Designing an antibody Fv against a YbaK-domain protein

Our target is the YbaK/aminoacyl-tRNA synthetase-associated domain-containing protein from Pseudomonadota, and the binder is an antibody Fv, with each chain numbered sequentially from its first residue.

Target sequence: MAADVFDQLVALLNDAKAKFRVIEHEAEGRSEAISAIRGNRPDQAAKAMVLDVRGGGAGKRHVLAILPGNRKLDFTAVANLFEARKCGFASPDTAQELTGCVMGSVPPFSLNPALAIVVEEDLLGNDTLFFNAGRLDRSMELDTKDWLAVARPRIAKIAA

Starting design, the first reference: VH: EVQLVESGGGLMRPGGSLKLSCAASGFTFSSYDMSWVRQTPEKRLEWVAYIFGGVSLKYYADTEKGRFTISRDNAKNTLYLQLSSLKIEDTAMYYCVRLLGTWDFSRYWGQGTSVTVSS VL: DIKMTQSPSSMYASLGERVTFTCKASQDVSFFVSWFQQRPGKSPKTLIYRAQMLSDGVPSRFSGSGSGQDYSLTISSLEYEDMGVYFCLQEFGFGYTFGGGTKLELK

Folding the sequences together gives this model.
């Protein structure tokens, strides 16, 4: 990474003229705890999880899955979406390599062309989304329509 | 087999209106984003408009804002582009394009429908 | 607007040669770049998306690379069917702009 992920996100969102604000806070990466610190509902949090997807016609690839902070991933649904046999979490080392972020700070954006991004459709019922923005002590509130325009995710049912 | 068939093009005078259609088949239309792209007589490609599959959002190129309207009818598997206040500069081949988020923004292009604007 | 500059407007190559097309963006567009092929008389066809990802059904002799402002498309061994015009597109946000194209002609 030539620049800090947080700095890249700010530049990306400003260039897109997105409606967002930066929230500074004490370092926290756990979904429930950070929602309390930011003062958002858990279902407004965009939880980002790096997955291994492999087998079948899919080969081996990685996916960034985005879902409400209070929901759990349906691994079978993700595997089916990619016509794969298996889906599981990527290792922390692999996730950090792919995203440039420490665990808990991964934003709901793919800044890596090899990392496909998919979002749980229920997250899109929120007017704005909250997430850690590449740092454990920085978050953003971002207009959901602007997030869709910039992140360009595939929309699916991936939450249990 | 995926098919995108555009229609509704023709010869128009400046200030006129047309509605272009794109009939889609061979895939679950409502699951895909759609776009219109045009190719000028000089062979330049220009993006016109984008509409999401999963949500009710639309985006337009700055030069077409306010004159064109993109829409879709998921029950009829049809994408539309309403062209209004036509200018000579809108002369082009108009292509319907199927997109799939960050996987493939321009995976499949239709055959095009021709719009000519002249006095 | 983000300008995409493709140069030259025409290239000549022999069958079996390695061919590289280039595009320069007027600003950093991350990796939001796609490449298209337009054969004579046909609609455009997507080859590469997100700078380096091969679209379904595209032969493995095609590859993409680049980051920031500089992007390229390579054909490892030119085949007759590869003749046509090649366009790049930046998709940073929703400010989509195409390059002017590079025509590939047989030597």
């Amino acid at each position: 990474m030539a620049a800090d992920v947080f700095d890249q996100l700010v530049a990306l969102l400003n260039d897109a003229k997105a409606k967002f604000r930066v929230i500074e806070h004490e370092a926290e990466g756990r979904s429930e705890a950070i929602s309390a610190i930011r003062g958002n509902r858990p279902d407004q949090a965009a939880k980002a999880m790096v997955l291994d997807v492999r087998g079948g016609g899919a080969g081996k690839r990685h996916v960034l899955a985005i879902l409400p902070g209070n929901r759990k991933l349906d691994f079978t649904a993700v595997a089916n979406l990619f016509e794969a046999r298996k889906c599981g979490f990527a290792s922390p080392d692999t996730a950090q390599e792919l995203t440039g972020c420490v665990m808990g700070s991964v934003p709901p954006f793919s800044l890596n062309p090899a990392l496909a991004i998919v979002v749980e459709e229920d997250l899109l019922g929120n007017d704005t989304l909250f997430f850690n923005a590449g740092r454990l002590d920085r978050s953003m509130e971002l207009d959901t329509k602007d997030w869709l325009a910039v992140a360009r995710p595939r929309i699916a049912k991936i939450a249990a | 087999e995926v098919q995108l068939v555009e229609s509704g093009g023709g010869l128009m005078r400046p200030g006129g209106s047309l509605k272009l259609s794109c009939a889609a088949s061979g895939f679950t239309f409502s699951s895909y984003d759609m776009s219109w792209v045009r190719q000028t007589p000089e062979k330049r490609l220009e993006w016109v408009a984008y509409i999401f599959g999963g949500v009710s959002l639309k985006y337009y190129a700055d030069t077409e804002k306010g004159r064109f309207t993109i829409s879709r009818d998921n029950a009829k598997n049809t994408l539309y582009l309403q062209l209004s206040s036509l200018k000579i500069e809108d002369t082009a081949m108009y292509y319907c394009v199927r997109l799939l988020g960050t996987w493939d923004f321009s995976r499949y292009w239709g055959q095009g429908t021709s719009v000519t604007v002249s006095s | 607007d983000i300008k995409m500059t493709q140069s030259p407007s025409s290239m000549y190559a022999s069958l079996g040669e390695r061919v590289t097309f280039t595009c320069k963006a007027s600003q950093d567009v991350s990796f939001f770049v796609s490449w298209f092929q337009q054969r004579p008389g046909k609609s455009p066809k997507t080859l590469i998306y997100r700078a380096q990802m091969l679209s379904d059904g595209v032969p493995s002799r095609f590859s993409g690379s680049g980051s920031g402002q500089d992007y390229s498309l390579t054909i490892s061994s030119l085949e007759y069917e590869d003749m046509g015009v090649y366009f790049c597109l930046q998709e940073f946000g929703f400010g989509y702009t195409f390059g002017g194209g590079t025509k590939l002609e047989l030597k």

Every structure here is computed, not measured, and every change in binding reflects how a structure prediction model scores that variant's interface.

1. The first variant carries three substitutions in CDR-H2 of VH: Y50N, F52Y and Y59F. It is predicted to bind far worse, and the reference stays. In the reference, VH Tyr50 hydrogen-bonds to and packs on target Arg152, Phe52 packs on target Leu148, and Tyr59 hydrogen-bonds to the backbone of target Lys145. The variant has no pose we can trust, so its new contacts can't be read. One likely factor is lost side-chain chemistry: Asn50 has no aromatic ring and Phe59 no hydroxyl. We can't divide the blame.

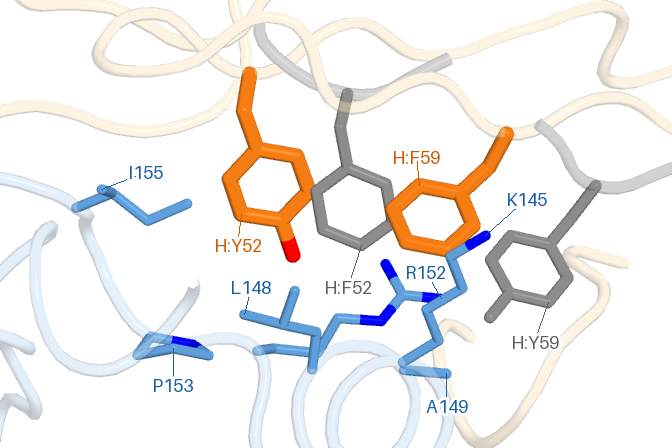
Close-up of F52Y and Y59F in VH, with the old side chains gray, the new ones orange and target residues, including Lys145, Leu148 and Arg152, in blue. Here and below, any dashes link polar atoms that lie close in one sampled model; the description keeps to bonds found in a majority of the models.

2. Next, F52L in CDR-H2 of VH joins F94V and Y96Q in CDR-L3 of VL. The predicted effect is strongly negative, so the reference is unchanged. Before the substitutions, VL Phe94 packs on target Ala149 and Arg152, VL Tyr96 packs on and hydrogen-bonds to Arg152, and VH Phe52 covers Leu148. Again the model gives no reliable pose. All three positions lose an aromatic ring, which may leave this surface poorly covered, but the three are not separated.

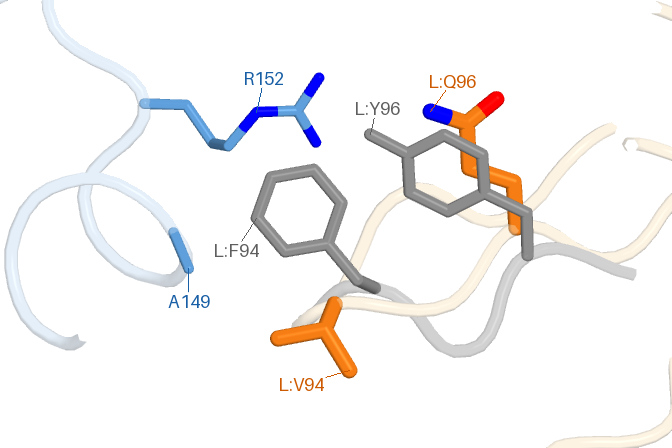
Close-up of F94V and Y96Q in VL, laid onto the earlier design's pose, with target residues Ala149 and Arg152.

3. Now a single substitution in CDR-L1 of VL: S30H. This variant is predicted to bind far better and becomes the reference. Ser30 makes no steady contact with the target. His30 packs on target Ala11, Leu12 and Asp15, and hydrogen-bonds to Asp15. Nearby, VL Phe31 gives up its packing on target Pro113, and VL Arg50 now hydrogen-bonds to the backbone of Ser110 instead of Pro113. The gain probably comes from a larger, polar ring that can both pack and pair with an acidic residue. As the only substitution, it earns the credit.

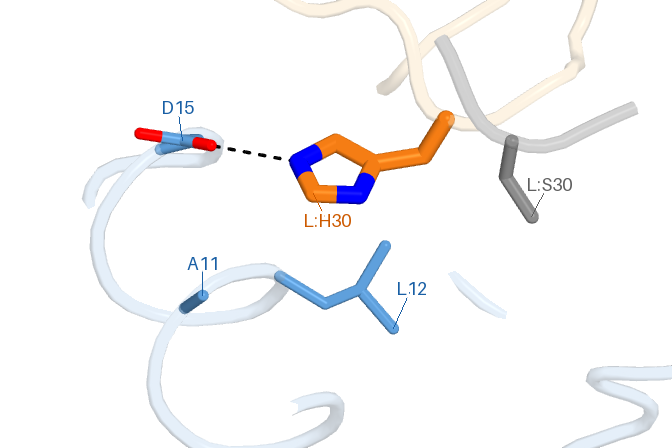
Close-up of S30H in VL, with target residues Ala11, Leu12 and Asp15.

4. Here VH takes S31A in CDR-H1, with L100W and G101R in CDR-H3. The variant is predicted to bind far worse; we keep the reference. Position 31 sits at the edge of target Arg154 either way, and Trp100 still packs on Arg154, as Leu100 does. Arg101 gains packing on target Arg152 and a hydrogen bond to its backbone, yet it also sets positive charge beside positive charge, a plausible cost. Meanwhile VH Thr102 loses its packing on Arg152, and VH Trp103 trades Ile117 for Arg61 and Val63.

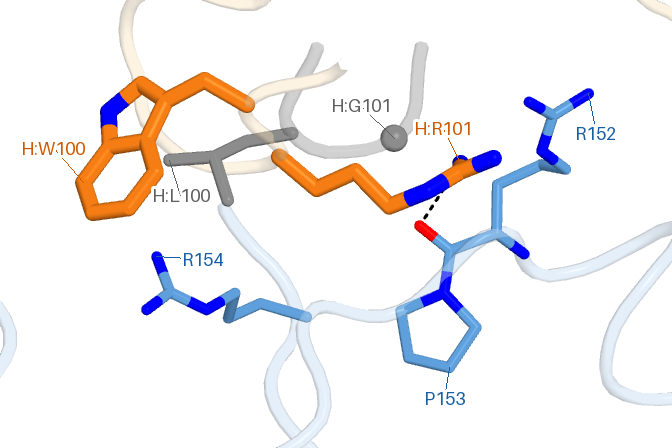
Close-up of L100W and G101R in VH, with target residues Arg152, Pro153 and Arg154.

5. This variant pairs G54V in CDR-H2 of VH with Y96F in CDR-L3 of VL. Its predicted effect is positive, and it becomes the reference. Gly54 only grazes target Ile155, whereas Val54 packs on both Glu121 and Ile155. Phe96 keeps the packing on target Arg152 but gives up Tyr96's hydrogen bond. The added hydrophobic side chain at VH 54 may well help. Since the two substitutions arrive together, neither can claim the improvement.

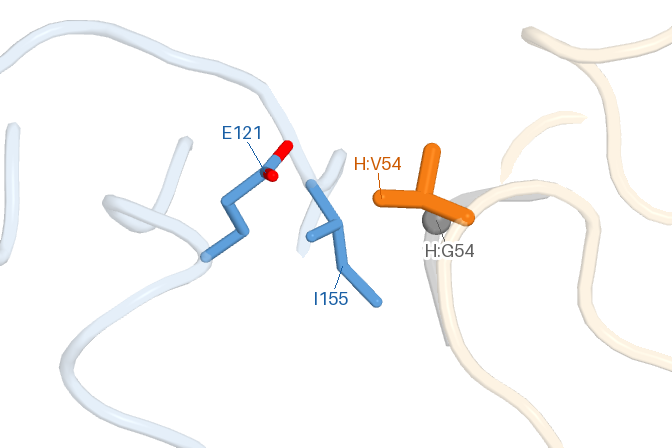
Close-up of G54V in VH, with target residues Glu121 and Ile155.

6. One position along in CDR-H2 of VH, we try V55I. Predicted binding is about the same, and the reference is retained. Val55 and Ile55 both pack on target Leu124 and Ile155, so the extra carbon seems to add little. Elsewhere, VL Gly93 gains a backbone-to-backbone hydrogen bond with target Ala149, while VH Phe52 loses its packing on Leu148.

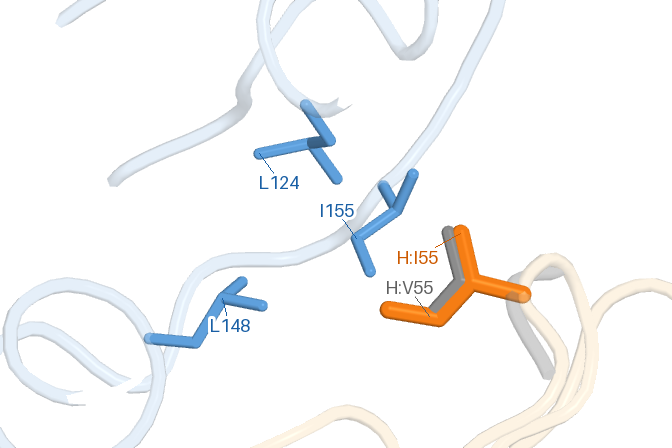
Close-up of V55I in VH, with target residues Leu124, Leu148 and Ile155.

7. In VL, H30S in CDR-L1 comes with R50Y in CDR-L2. The variant is predicted to bind far worse, so the reference holds. In the reference, His30 packs on target Leu12 and hydrogen-bonds to Asp15; Arg50 packs on target Pro113 and hydrogen-bonds to the backbone of Ser110. No dependable pose emerges for the variant. Returning to the small Ser30 plausibly removes the anchor on Leu12 and Asp15, though R50Y may contribute too.

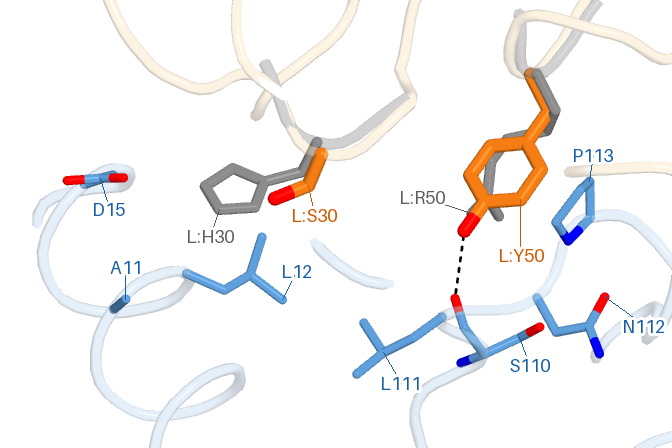
Close-up of H30S and R50Y in VL, with target residues including Leu12, Asp15, Ser110 and Pro113.

8. Three VL substitutions follow: Q27N in CDR-L1, M53V in CDR-L2 and E91A in CDR-L3. The predicted effect is strongly negative, and the reference remains. Gln27 hydrogen-bonds to the backbone of target Asp15; the shorter Asn27 makes no steady contact. Met53 packs on target Pro113 and Ala114; the smaller Val53 does not. The hydrogen bond from VL residue 91 to Arg152 uses its own backbone, so it survives. The whole pose shifts, with VH Leu100 leaving Arg154. Shorter side chains may simply fall short, but we can't rank the three.

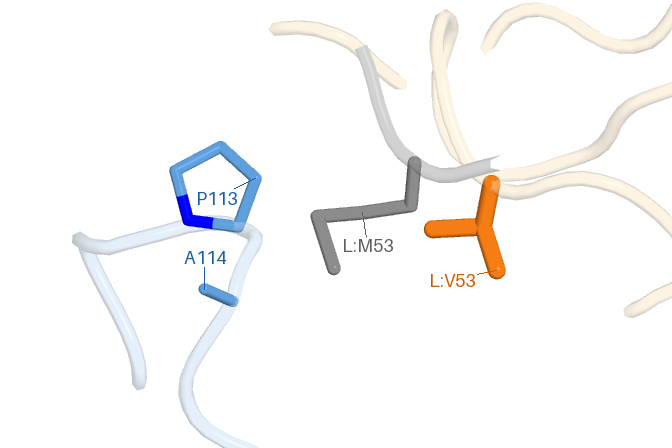
Close-up of M53V in VL, with target residues Pro113 and Ala114.

9. Back in CDR-H2 of VH, V55E is combined with E91Q in CDR-L3 of VL. This one is predicted to bind far worse and is set aside. Val55 packs on target Leu124 and Ile155, while Glu55 makes no steady contact. VL Gln91 keeps the backbone hydrogen bond to Arg152. VH Val54 also loses Glu121, and VH Leu100 loses Arg154. A charged side chain is probably a poor match for a hydrophobic pair like Leu124 and Ile155, although E91Q remains a possible contributor.

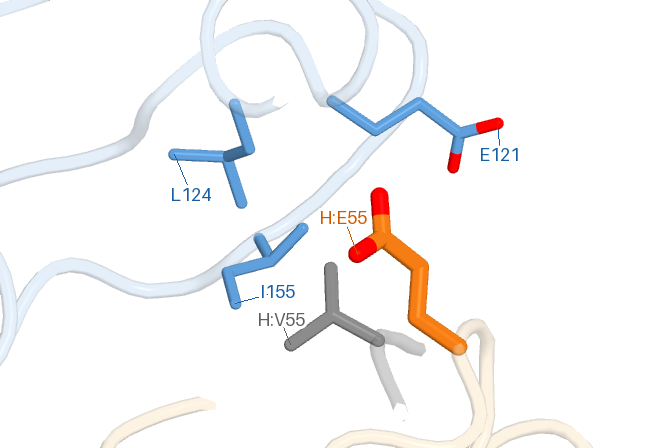
Close-up of V55E in VH, with target residues Glu121, Leu124 and Ile155.

10. The next variant combines T102A in CDR-H3 of VH with F31Q and F32Y in CDR-L1 of VL. It is predicted to bind better and becomes the reference. VH Ala102 still packs on target Arg152 and adds a backbone-to-backbone hydrogen bond with it. VL Gln31 still packs on Pro113. VL Tyr32, where Phe32 made only slight contact with Val150, now hydrogen-bonds to that residue's backbone and packs on Arg152. VL Glu91 also forms a salt bridge with Arg152. Tyr32's added polarity may help, but the gain belongs to the trio.

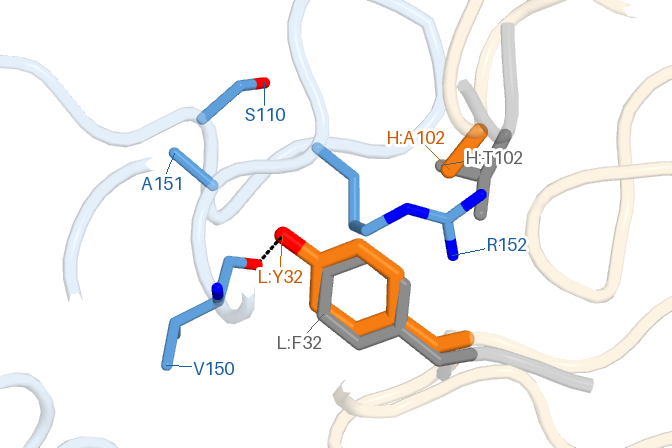
Close-up of T102A in VH and F32Y in VL, with target residues Ser110, Val150, Ala151 and Arg152.

11. VL now receives D28Y and Y32L in CDR-L1, plus F94P in CDR-L3. The variant is predicted to bind worse, and the reference stands. Asp28 sits near target Asp15, like charge facing like charge; Tyr28 removes that clash but scarcely touches Asp15. Leu32 loses both the hydrogen bond to Val150's backbone and the packing on Arg152. Pro94 loses Phe94's packing on Ala149. Losing two aromatic contacts plausibly outweighs the relief at position 28.

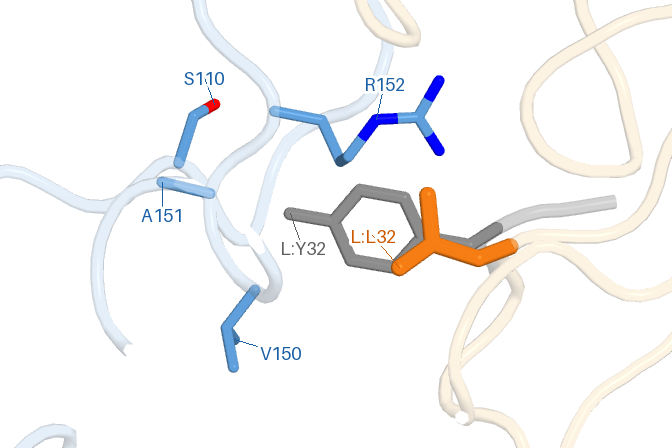
Close-up of Y32L in VL, with target residues Ser110, Val150, Ala151 and Arg152.

12. Here L100R in CDR-H3 of VH joins Q27A and H30P in CDR-L1 of VL. The predicted effect is strongly negative; the reference is kept. Leu100 packs on target Arg154. Arg100 instead packs on Arg152 and hydrogen-bonds to its backbone, again bringing two positive charges together, while VH Ala102 loses its contacts with Arg152. In VL, Pro30 keeps the packing on Leu12 but not the hydrogen bond to Asp15, and Ala27 loses Gln27's slight contact there. Like charge and a missing polar partner both look unhelpful, in unknown proportion.

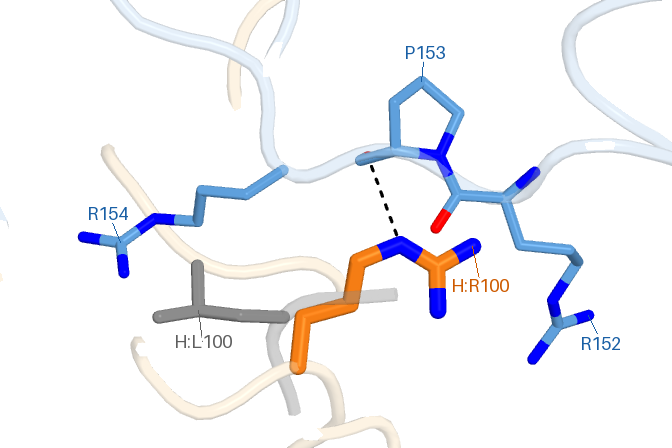
Close-up of L100R in VH, with target residues Arg152, Pro153 and Arg154.

13. A single substitution in CDR-L2 of VL: R50V. Predicted binding barely moves, and the reference does not change. Arg50 packs on target Pro113 and hydrogen-bonds to the backbone of Ser110. Val50 keeps the first contact and drops the second. The packing on Pro113 may therefore matter more here than the hydrogen bond.

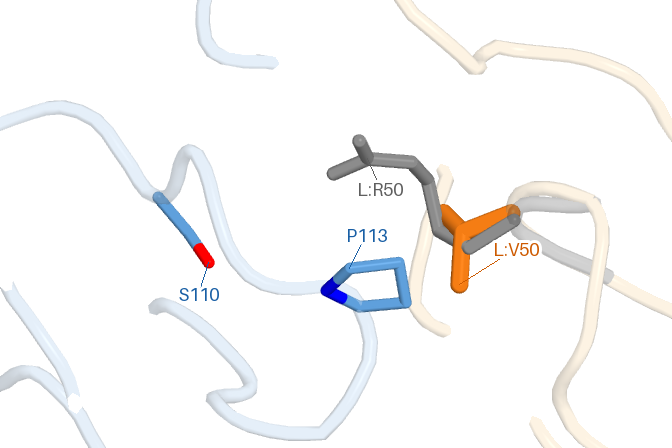
Close-up of R50V in VL, with target residues Ser110 and Pro113.

14. In VH, L57S in CDR-H2 is tried with L99V and G101E in CDR-H3. This variant is predicted to bind worse, so the reference carries on. Leu57 packs on target Lys145, and the small, polar Ser57 loses that contact. Residue 99 has no steady contact before or after. Glu101, despite its negative charge, only skims Arg154. The pose shifts, and VH Leu100 and Ala102 lose their holds on Arg154 and Arg152. The shift may count for more than any one side chain.

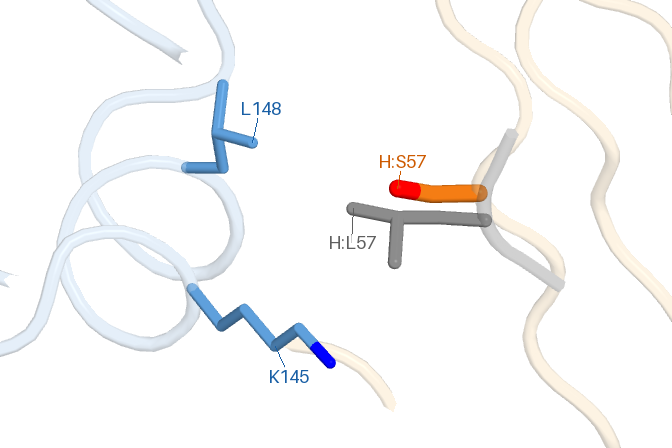
Close-up of L57S in VH, with target residues Lys145 and Leu148.

15. The same two loops of VH are revisited with L57Y and G101R. Again the variant is predicted to bind worse, and the reference is retained. Tyr57 actually extends the packing, from target Lys145 to Leu148 as well. Arg101 packs on Arg152 and Pro153 and hydrogen-bonds to the backbone of Pro153. Yet Leu100 loses Arg154, and Ala102 loses Arg152. New contacts don't guarantee a gain; one possible cost is Arg101's positive charge against Arg152.

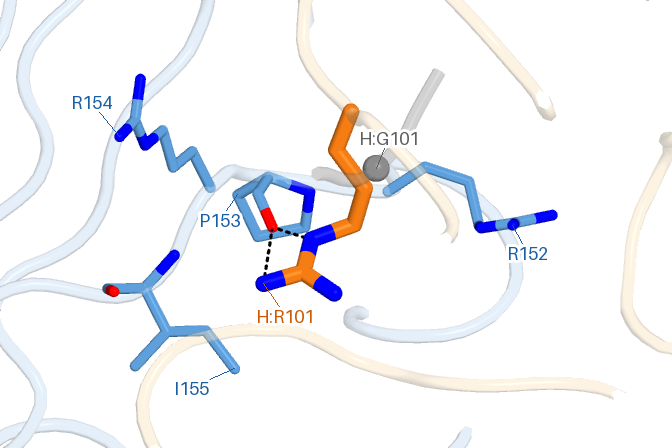
Close-up of G101R in VH, with target residues Arg152, Pro153, Arg154 and Ile155.

16. This variant has Y50F in CDR-H2 and L100K in CDR-H3 of VH, with F96L in CDR-L3 of VL. It is predicted to bind worse and does not replace the reference. Tyr50 has only a marginal contact with target Arg152, and Phe50 has none. Lys100 exchanges packing on Arg154 for a hydrogen bond to Arg152's backbone. Leu96 hardly reaches Arg152, where Phe96 packs. A positive charge at VH 100 and a lost ring at VL 96 are both plausible costs.

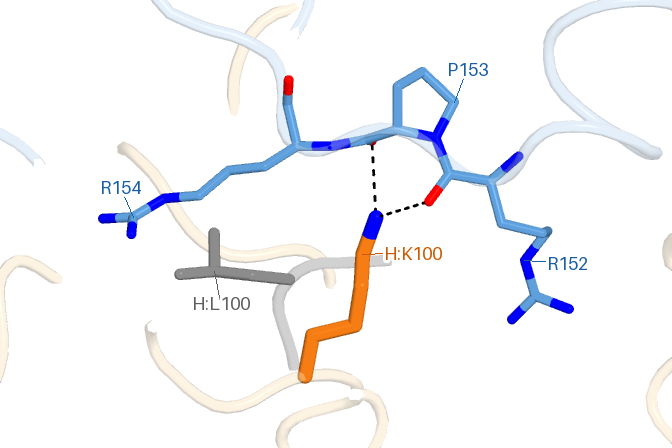
Close-up of L100K in VH, with target residues Arg152, Pro153 and Arg154.

The best design overall is the variant from paragraph 10. It carries G54V and T102A in VH, and S30H, F31Q, F32Y and Y96F in VL, and is predicted to bind far better than the starting design.

Its sequence: VH: EVQLVESGGGLMRPGGSLKLSCAASGFTFSSYDMSWVRQTPEKRLEWVAYIFGVVSLKYYADTEKGRFTISRDNAKNTLYLQLSSLKIEDTAMYYCVRLLGAWDFSRYWGQGTSVTVSS VL: DIKMTQSPSSMYASLGERVTFTCKASQDVHQYVSWFQQRPGKSPKTLIYRAQMLSDGVPSRFSGSGSGQDYSLTISSLEYEDMGVYFCLQEFGFGFTFGGGTKLELK

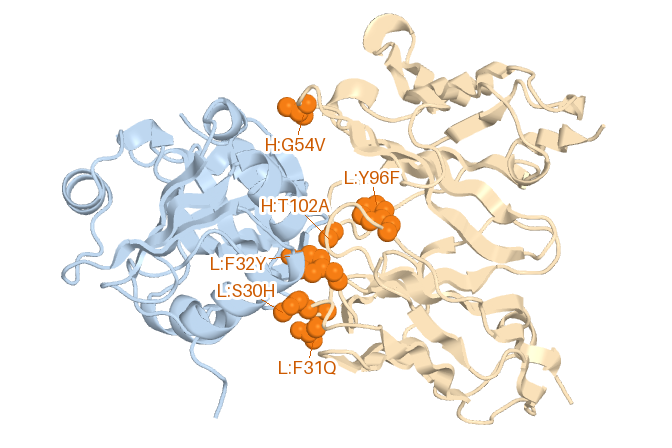
The whole final complex, target pale blue and binder pale orange, with side chains that differ from the start shown as orange spheres.

So what does this target want from a binder? The clearest prediction is at VL 30: favor histidine, which packs on Leu12 and hydrogen-bonds to Asp15. Around Arg152, the predictions favor aromatic side chains at VL 32 and 96, with VL Glu91 supplying opposite charge; support for each is tied to combined substitutions. At VH 54 and 55, keep compact hydrophobic side chains against Leu124 and Ile155. Valine and isoleucine look equivalent at 55, while glutamate appears in a much weaker variant. At VH 100, leucine on Arg154 is the safest choice seen. Keep VH 101 as glycine, since every variant that replaces it is predicted to be worse, always alongside other substitutions. VL 50 is more forgiving: arginine and valine score alike, and both pack on Pro113. Above all, be wary of adding positive charge near Arg152 and Arg154, and of judging a variant by its new contacts alone.